Q: The target is a tetratricopeptide repeat-containing protein from Streptomyces, with this sequence: MYRALAVARAHAGGGGHAETLRARHGLGVSLGRLGRWEDALTEAREVWGLRCRTLGDEHPDTLVSRREIAVALGWLGRWEEALGEYRPVRESRERVLGAAHPATRTSRNDEAHCLEQLGRRAEAAELHRAGAELDDGAR

The starting design is a 63-residue minibinder: SMAEAIAKLKAAIASGKSKDLSEALEEALKVFFENQDIPPEEPQMKELISLLTEALAIYLAQQ

Backbone model:
Amino acid sequence: MYRALAVARAHAGGGGHAETLRARHGLGVSLGRLGRWEDALTEAREVWGLRCRTLGDEHPDTLVSRREIAVALGWLGRWEEALGEYRPVRESRERVLGAAHPATRTSRNDEAHCLEQLGRRAEAAELHRAGAELDDGAR
Amino acid sequence: SMAEAIAKLKAAIASGKSKDLSEALEEALKVFFENQDIPPEEPQMKELISLLTEALAIYLAQQ
């Protein structure tokens, strides 16, 4: 932890840190594509932690990293834990980007899918109805 | 290059020194980022990904 903070601090003012975190994010995605979802989860958590400390909890890039944690948990079959990450991301995106924003729509669909996997269809249906109303309004 | 990054990662893993690992990881992550349109299943890229993952695990355990 302290050496990770030292590395983050050393790069905090330059493109090197942001570039490094973008590269580590990509590494996590690639690990997932290879089916190495435990390794992908570990990497996503590290990038998320660093982005929370450097960019803040609700920064768009921080939320992308948190979403990757949830994706990996879903692939590992850990749906209750995945929901615990998907829901805060959707809530934050609603506050920061707005309910109709494409990223917020993605998060709403993610959360609904997760709820379906948990057998919580009524809650998933509520999210789908909210999304449909926003899509009609955007027309 | 990917070949140079792979060699440096292998050397850093073998040495186990935190400074070597940090330097190799920084170079290899940059090379990985610059070559993202190469699919992860490509043999050289797959090797780079695996070495990055191993080196990161060793480096972080030393913190």

Where do the two meet?

A: The site is mainly a helical stretch of the target, where Ala23, Gly26, Leu27, Leu31 and Leu34 form a nonpolar surface bordered by arginines. The binder faces it with helices 2 and 3 and the loop between them. Every structure and outcome here is computed, not measured.

Q: With the start as the reference, what does threonine 53 to isoleucine do? In binder helix 3, Thr53 rests against the target's Asp39.

A: The predicted effect is strongly negative. The variant cannot be placed reliably on the target, so its contacts are unknown. Possibly a larger, wholly nonpolar side chain is a poor neighbour for the aspartate.

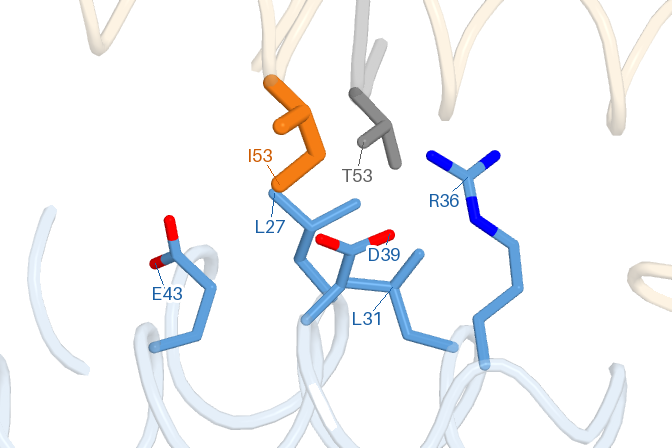
Threonine 53 to isoleucine, with the old side chain gray, the new one orange and target residues, including Leu31 and Asp39, blue. Each close-up shows one of several predicted models, with close polar atoms joined by dashes; the description keeps to bonds found in a majority of the models.

Q: In helix 2, Phe33 touches the target's Arg22 and Ala23. What about phenylalanine 33 to glutamine?

A: The modelled interface improves greatly, and this variant becomes the reference. Gln33 keeps only the Ala23 contact, and binder Glu41 loses its salt bridge to target Arg33. Those losses don't explain the gain, but a bulky ring may fit this polar edge poorly.

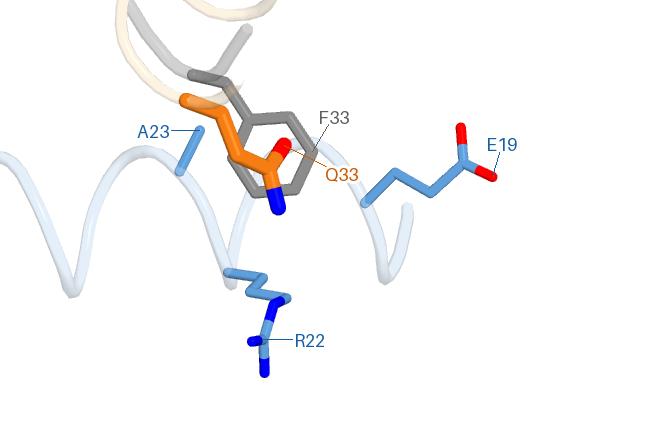
Phenylalanine 33 to glutamine, beside target Glu19, Arg22 and Ala23.

Q: And serine 50 to aspartate? That helix 3 serine donates or accepts a hydrogen bond with Arg36, in a target loop.

A: This is predicted to strengthen binding, and it is carried forward. Asp50 forms a salt bridge with Arg36, the binder shifts, and its Pro40 gains contact with target Ser30. A full negative charge probably suits the arginine better than a neutral hydroxyl does.

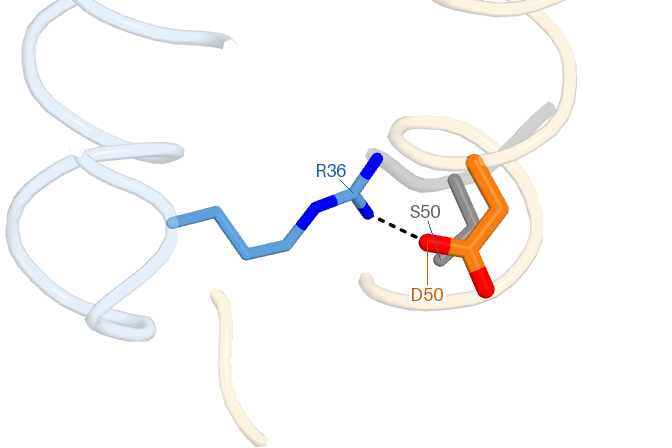
Serine 50 to aspartate, with target Arg36.

Q: Phe32, in helix 2, now lies over the target's Gly26 and Leu27. How does phenylalanine 32 to arginine fare?

A: The modelled interface deteriorates sharply, and no dependable binding arrangement emerges. Glycine has no side chain, leaving a shallow patch that a flat ring can cover. Arginine would likely cover it poorly and bury a charge.

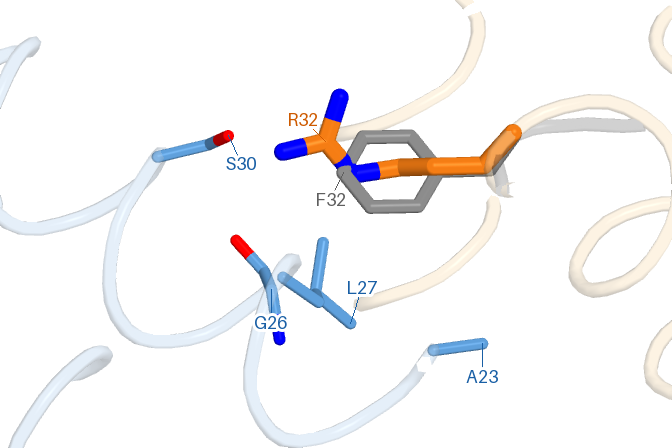
Phenylalanine 32 to arginine, overlaid on the reference pose near target Gly26 and Leu27.

Q: What happens with leucine 29 to glutamate? This helix 2 leucine contacts target Ala23 and Arg24.

A: Binding is predicted to weaken greatly, and the binder's position becomes uncertain. Although Arg24 offers an opposite charge, the spot seems to need nonpolar packing against the alanine and the arginine's carbon chain.

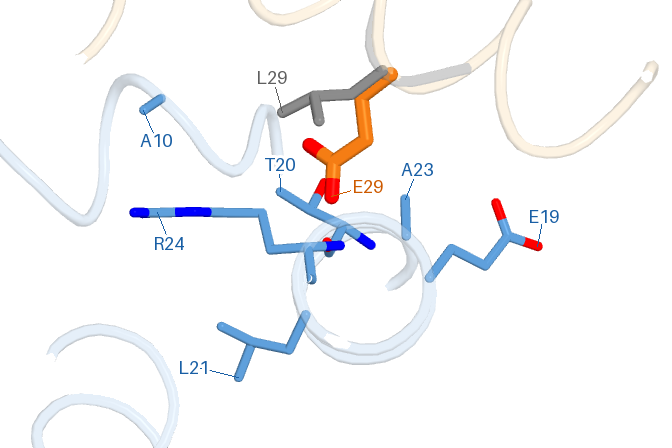
Leucine 29 to glutamate, superimposed on the reference pose near target Thr20, Ala23 and Arg24.

Q: Binder Gln33 touches only target Ala23. With Asp50 now present, what does the reversal, glutamine 33 to phenylalanine, do?

A: Its predicted effect is negative, so glutamine stays. The ring again touches both Arg22 and Ala23 of the target. This agrees with the earlier comparison and suggests that extra contact need not mean a better fit.

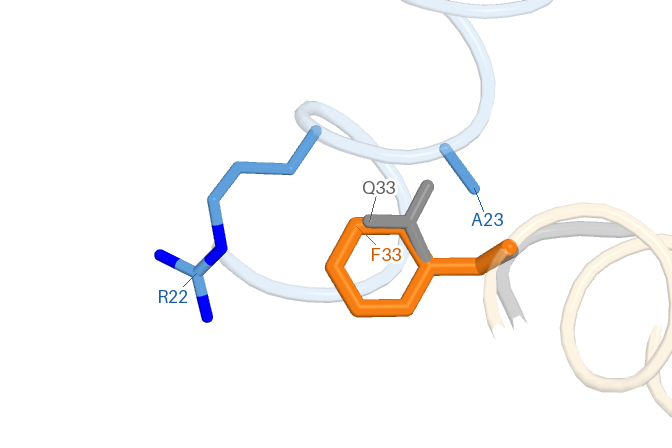
Glutamine 33 to phenylalanine, beside target Arg22 and Ala23.

Q: Late in helix 3, Leu60 sits against target Val7 and Glu46. What comes of leucine 60 to lysine?

A: The predicted effect is positive, making this the new reference. Lys60 gives up Val7 but still lies along Glu46 and adds a salt bridge to it. That pairing probably accounts for the gain, even though binder Lys46 now sits near the similarly charged target Arg36.

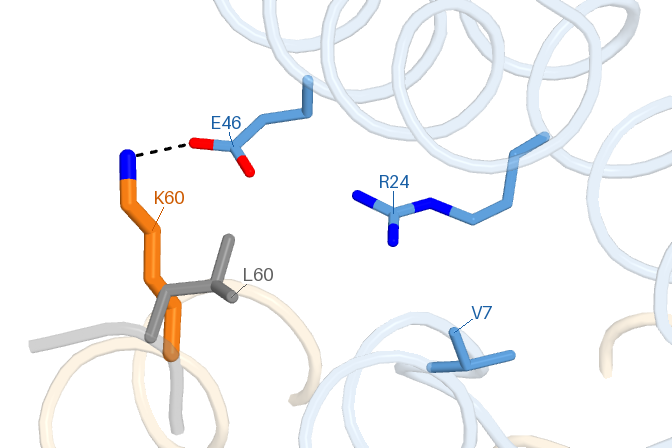
Leucine 60 to lysine, with target Val7, Arg24 and Glu46.

Q: How about leucine 52 to tryptophan, where helix 3 meets the target's Leu27?

A: There is a large deterioration in the modelled interface. Trp52 reaches target Arg24 and Glu43 as well as Leu27, but the binder moves. Its Leu56 loses contact with Arg24, its Lys60 stops packing against Glu46, and its Lys46 leaves Arg36. The big ring probably wedges helix 3 out of place.

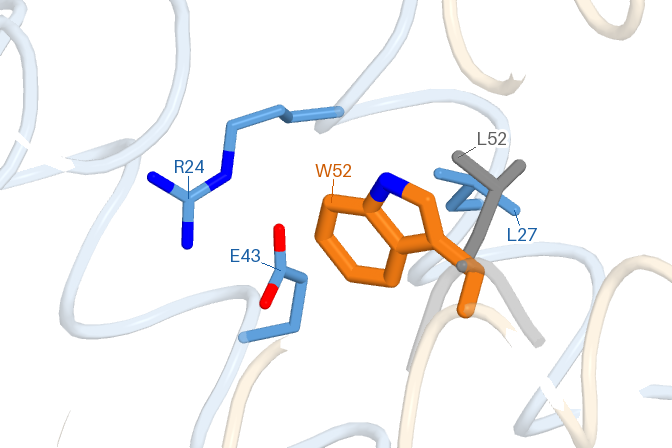
Leucine 52 to tryptophan, among target Arg24, Leu27 and Glu43.

Q: Returning to the binder glutamine that touches target Ala23, what does glutamine 33 to leucine do?

A: Predicted binding is about the same, and the reference keeps glutamine. Leu33 touches target Glu19, Arg22 and Ala23. Since leucine is also nonpolar and also reaches Arg22, phenylalanine's drawback is more likely its size or rigid shape.

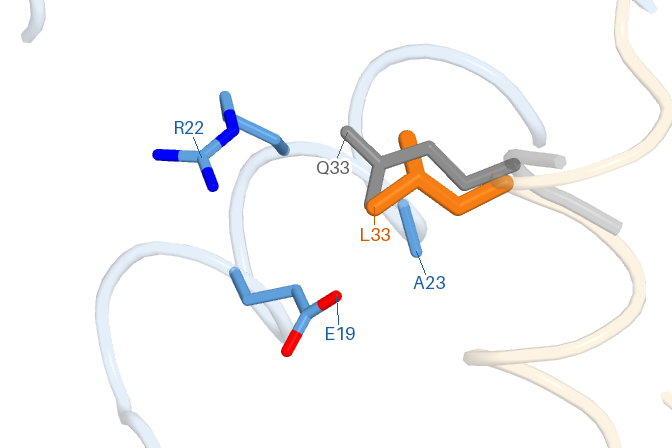
Glutamine 33 to leucine, next to target Glu19, Arg22 and Ala23.

Q: Ile49, in helix 3, nestles among target Leu27, Leu31 and Leu34. What about isoleucine 49 to lysine?

A: The substitution is predicted to weaken binding severely, leaving no trustworthy placement of the binder. A lysine among those leucines would presumably have to shed water with no acidic partner to compensate.

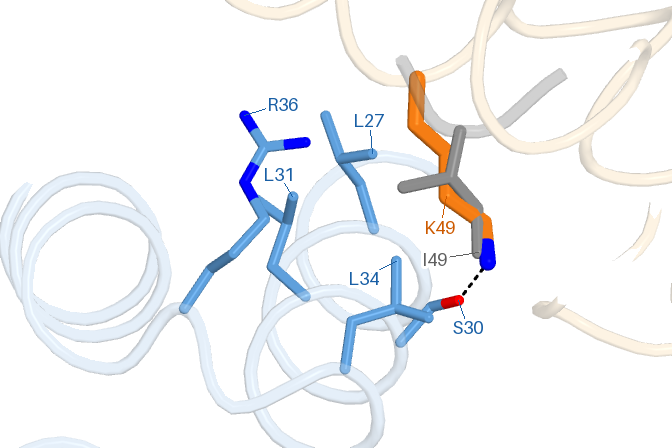
Isoleucine 49 to lysine, overlaid on the reference pose by target Leu27, Leu31 and Leu34.

Q: In the binder's loop, Pro40 leans on target Arg33 and Leu34. What does proline 40 to histidine bring?

A: A strongly negative predicted effect. His40 keeps both contacts, touches target Ser30 and forms hydrogen bonds with Ser30 and Arg33, while binder Lys46 moves away from target Arg36. These contacts don't explain the decline. Perhaps proline's rigidity holds the loop in a useful shape.

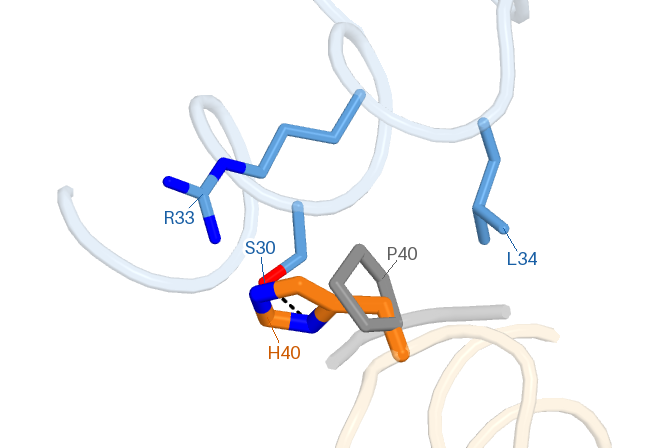
Proline 40 to histidine, with target Ser30, Arg33 and Leu34.

Q: And glutamate 26 to threonine? This helix 2 glutamate touches Gly14 in a target loop.

A: The modelled interface is about as good as before, so the reference stands. Thr26 makes no consistent contact with the target, which suggests that the glycine contact contributes little.

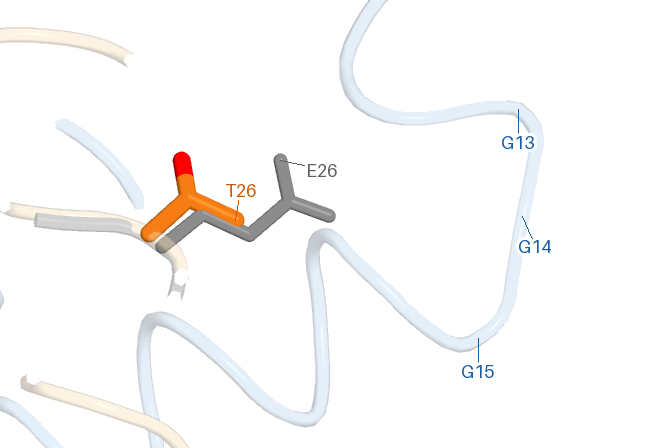
Glutamate 26 to threonine, near target Gly13, Gly14 and Gly15.

Q: Ser22, also in helix 2, has no stable partner on the target. What follows from serine 22 to leucine?

A: The predicted effect is neutral, and the substitution is not kept. Leucine finds no lasting contact either, so the position probably lies outside the interface.

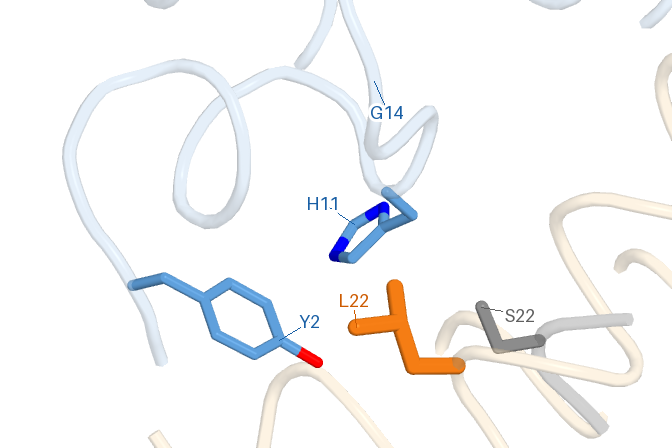
Serine 22 to leucine, with target Tyr2, His11 and Gly14.

Q: What about glutamate 26 to serine, again replacing the residue that touches target Gly14?

A: Predicted binding is essentially unchanged, and Glu26 stays. Serine, like threonine, loses the contact, so neither glutamate's length nor its charge appears necessary.

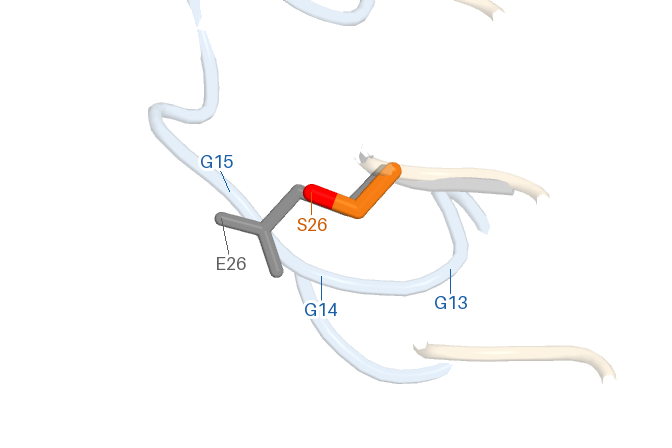
Glutamate 26 to serine, beside target Gly13, Gly14 and Gly15.

Q: Leu25, in helix 2, makes no persistent target contact. How does leucine 25 to isoleucine compare?

A: It comes out level in the predictions and is not carried forward. Ile25 only grazes target Gly13, apparently too lightly to matter.

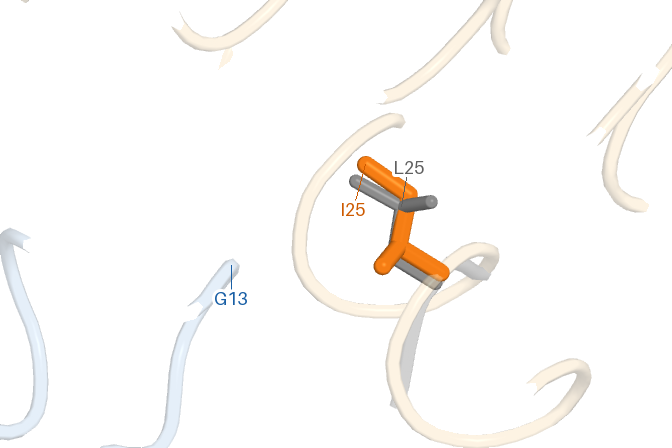
Leucine 25 to isoleucine, near target Gly13.

Q: What of leucine 29 to methionine, at the binder's contact with target Ala23 and Arg24?

A: The modelled interface deteriorates. Met29 touches the same residues, and binder Lys46 is no longer near target Arg36, so the contacts offer no clear cause. Branched leucine may fill the space more snugly than flexible methionine.

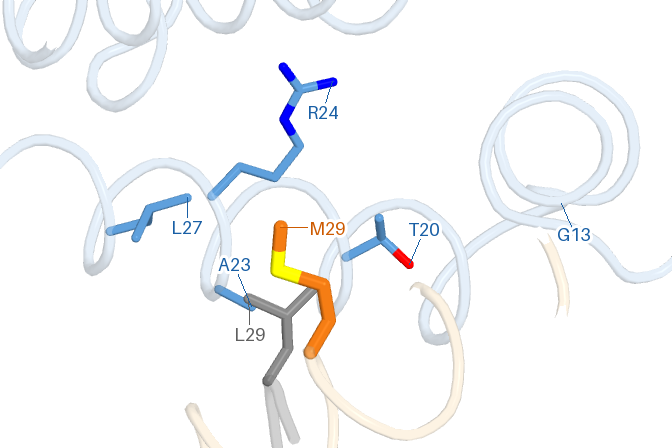
Leucine 29 to methionine, with target Ala23, Arg24 and Leu27.

Q: And leucine 29 to phenylalanine, starting from those same Ala23 and Arg24 contacts?

A: This variant is predicted to weaken binding, so leucine remains. Phe29 adds target Leu27 to its contacts, but the binder shifts. Its Ile49 gains target Ser30, and its Lys46 leaves Arg36, while its Lys60 approaches the positively charged Arg24. Taken with glutamate and methionine, this suggests that both leucine's shape and its nonpolar character matter.

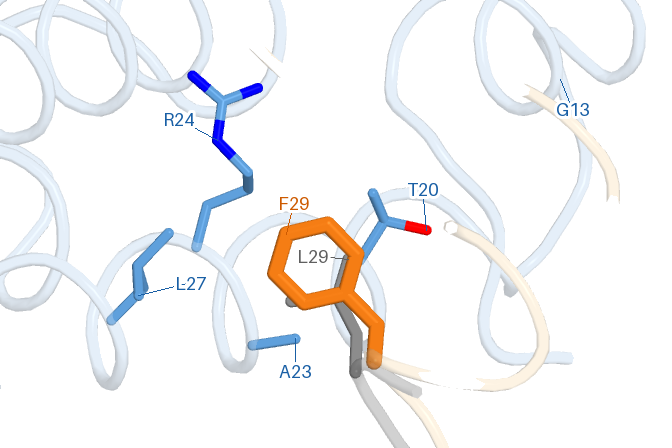
Leucine 29 to phenylalanine, beside target Ala23, Arg24 and Leu27.

Q: Gln44, in helix 3, has no regular contact with the target. What does glutamine 44 to glutamate do?

A: It makes no appreciable difference to predicted binding, and the reference is retained. Glu44 also lacks a partner, probably because it lies too far from the target's arginines for its charge to help.

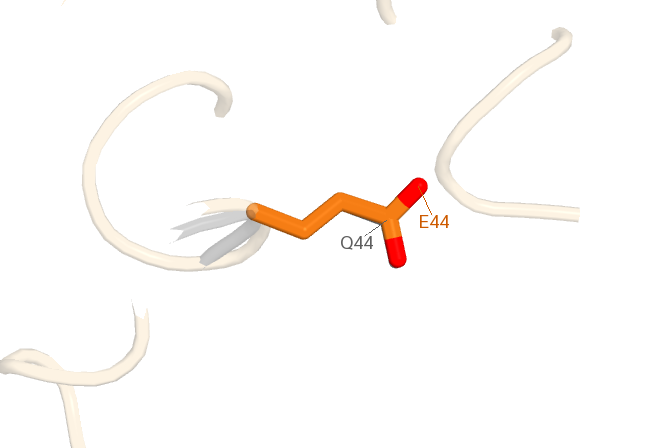
Glutamine 44 to glutamate, with the earlier binder overlaid on the new pose and no target residue close enough to show.

Q: Which design is best overall?

A: The one combining phenylalanine 33 to glutamine, serine 50 to aspartate and leucine 60 to lysine. Its interface is modelled with confidence and improves greatly on the start. Its sequence is: SMAEAIAKLKAAIASGKSKDLSEALEEALKVFQENQDIPPEEPQMKELIDLLTEALAIYKAQQ

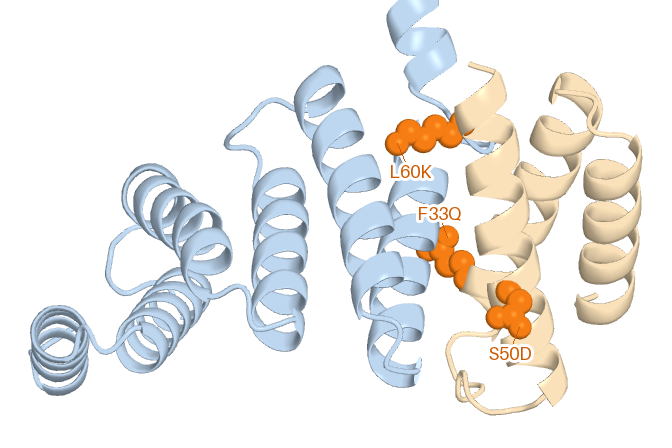
The whole final complex, with the target pale blue, the binder pale orange and side chains that differ from the start as orange spheres.

Q: What does this target want from a binder?

A: The predictions favor a closely fitted nonpolar centre. Binder Leu29 lies against target Ala23 and Arg24, Phe32 covers Gly26 and Leu27, Ile49 sits among Leu27, Leu31 and Leu34, and Leu52 meets Leu27. Around that centre they favor complementary charges, with binder Asp50 facing target Arg36 and binder Lys60 facing target Glu46. They also favor keeping the binder's Pro40 and Thr53, and glutamine or leucine over phenylalanine at position 33.

Binder positions 22, 25, 26 and 44 tolerate the substitutions considered without benefiting. The changes to avoid, by these predictions, are charges at 29, 32 or 49, large rings at 29 or 52, and even a modest change of shape such as methionine at 29. A side chain that fits its place appears to count for more than one that touches more of the target.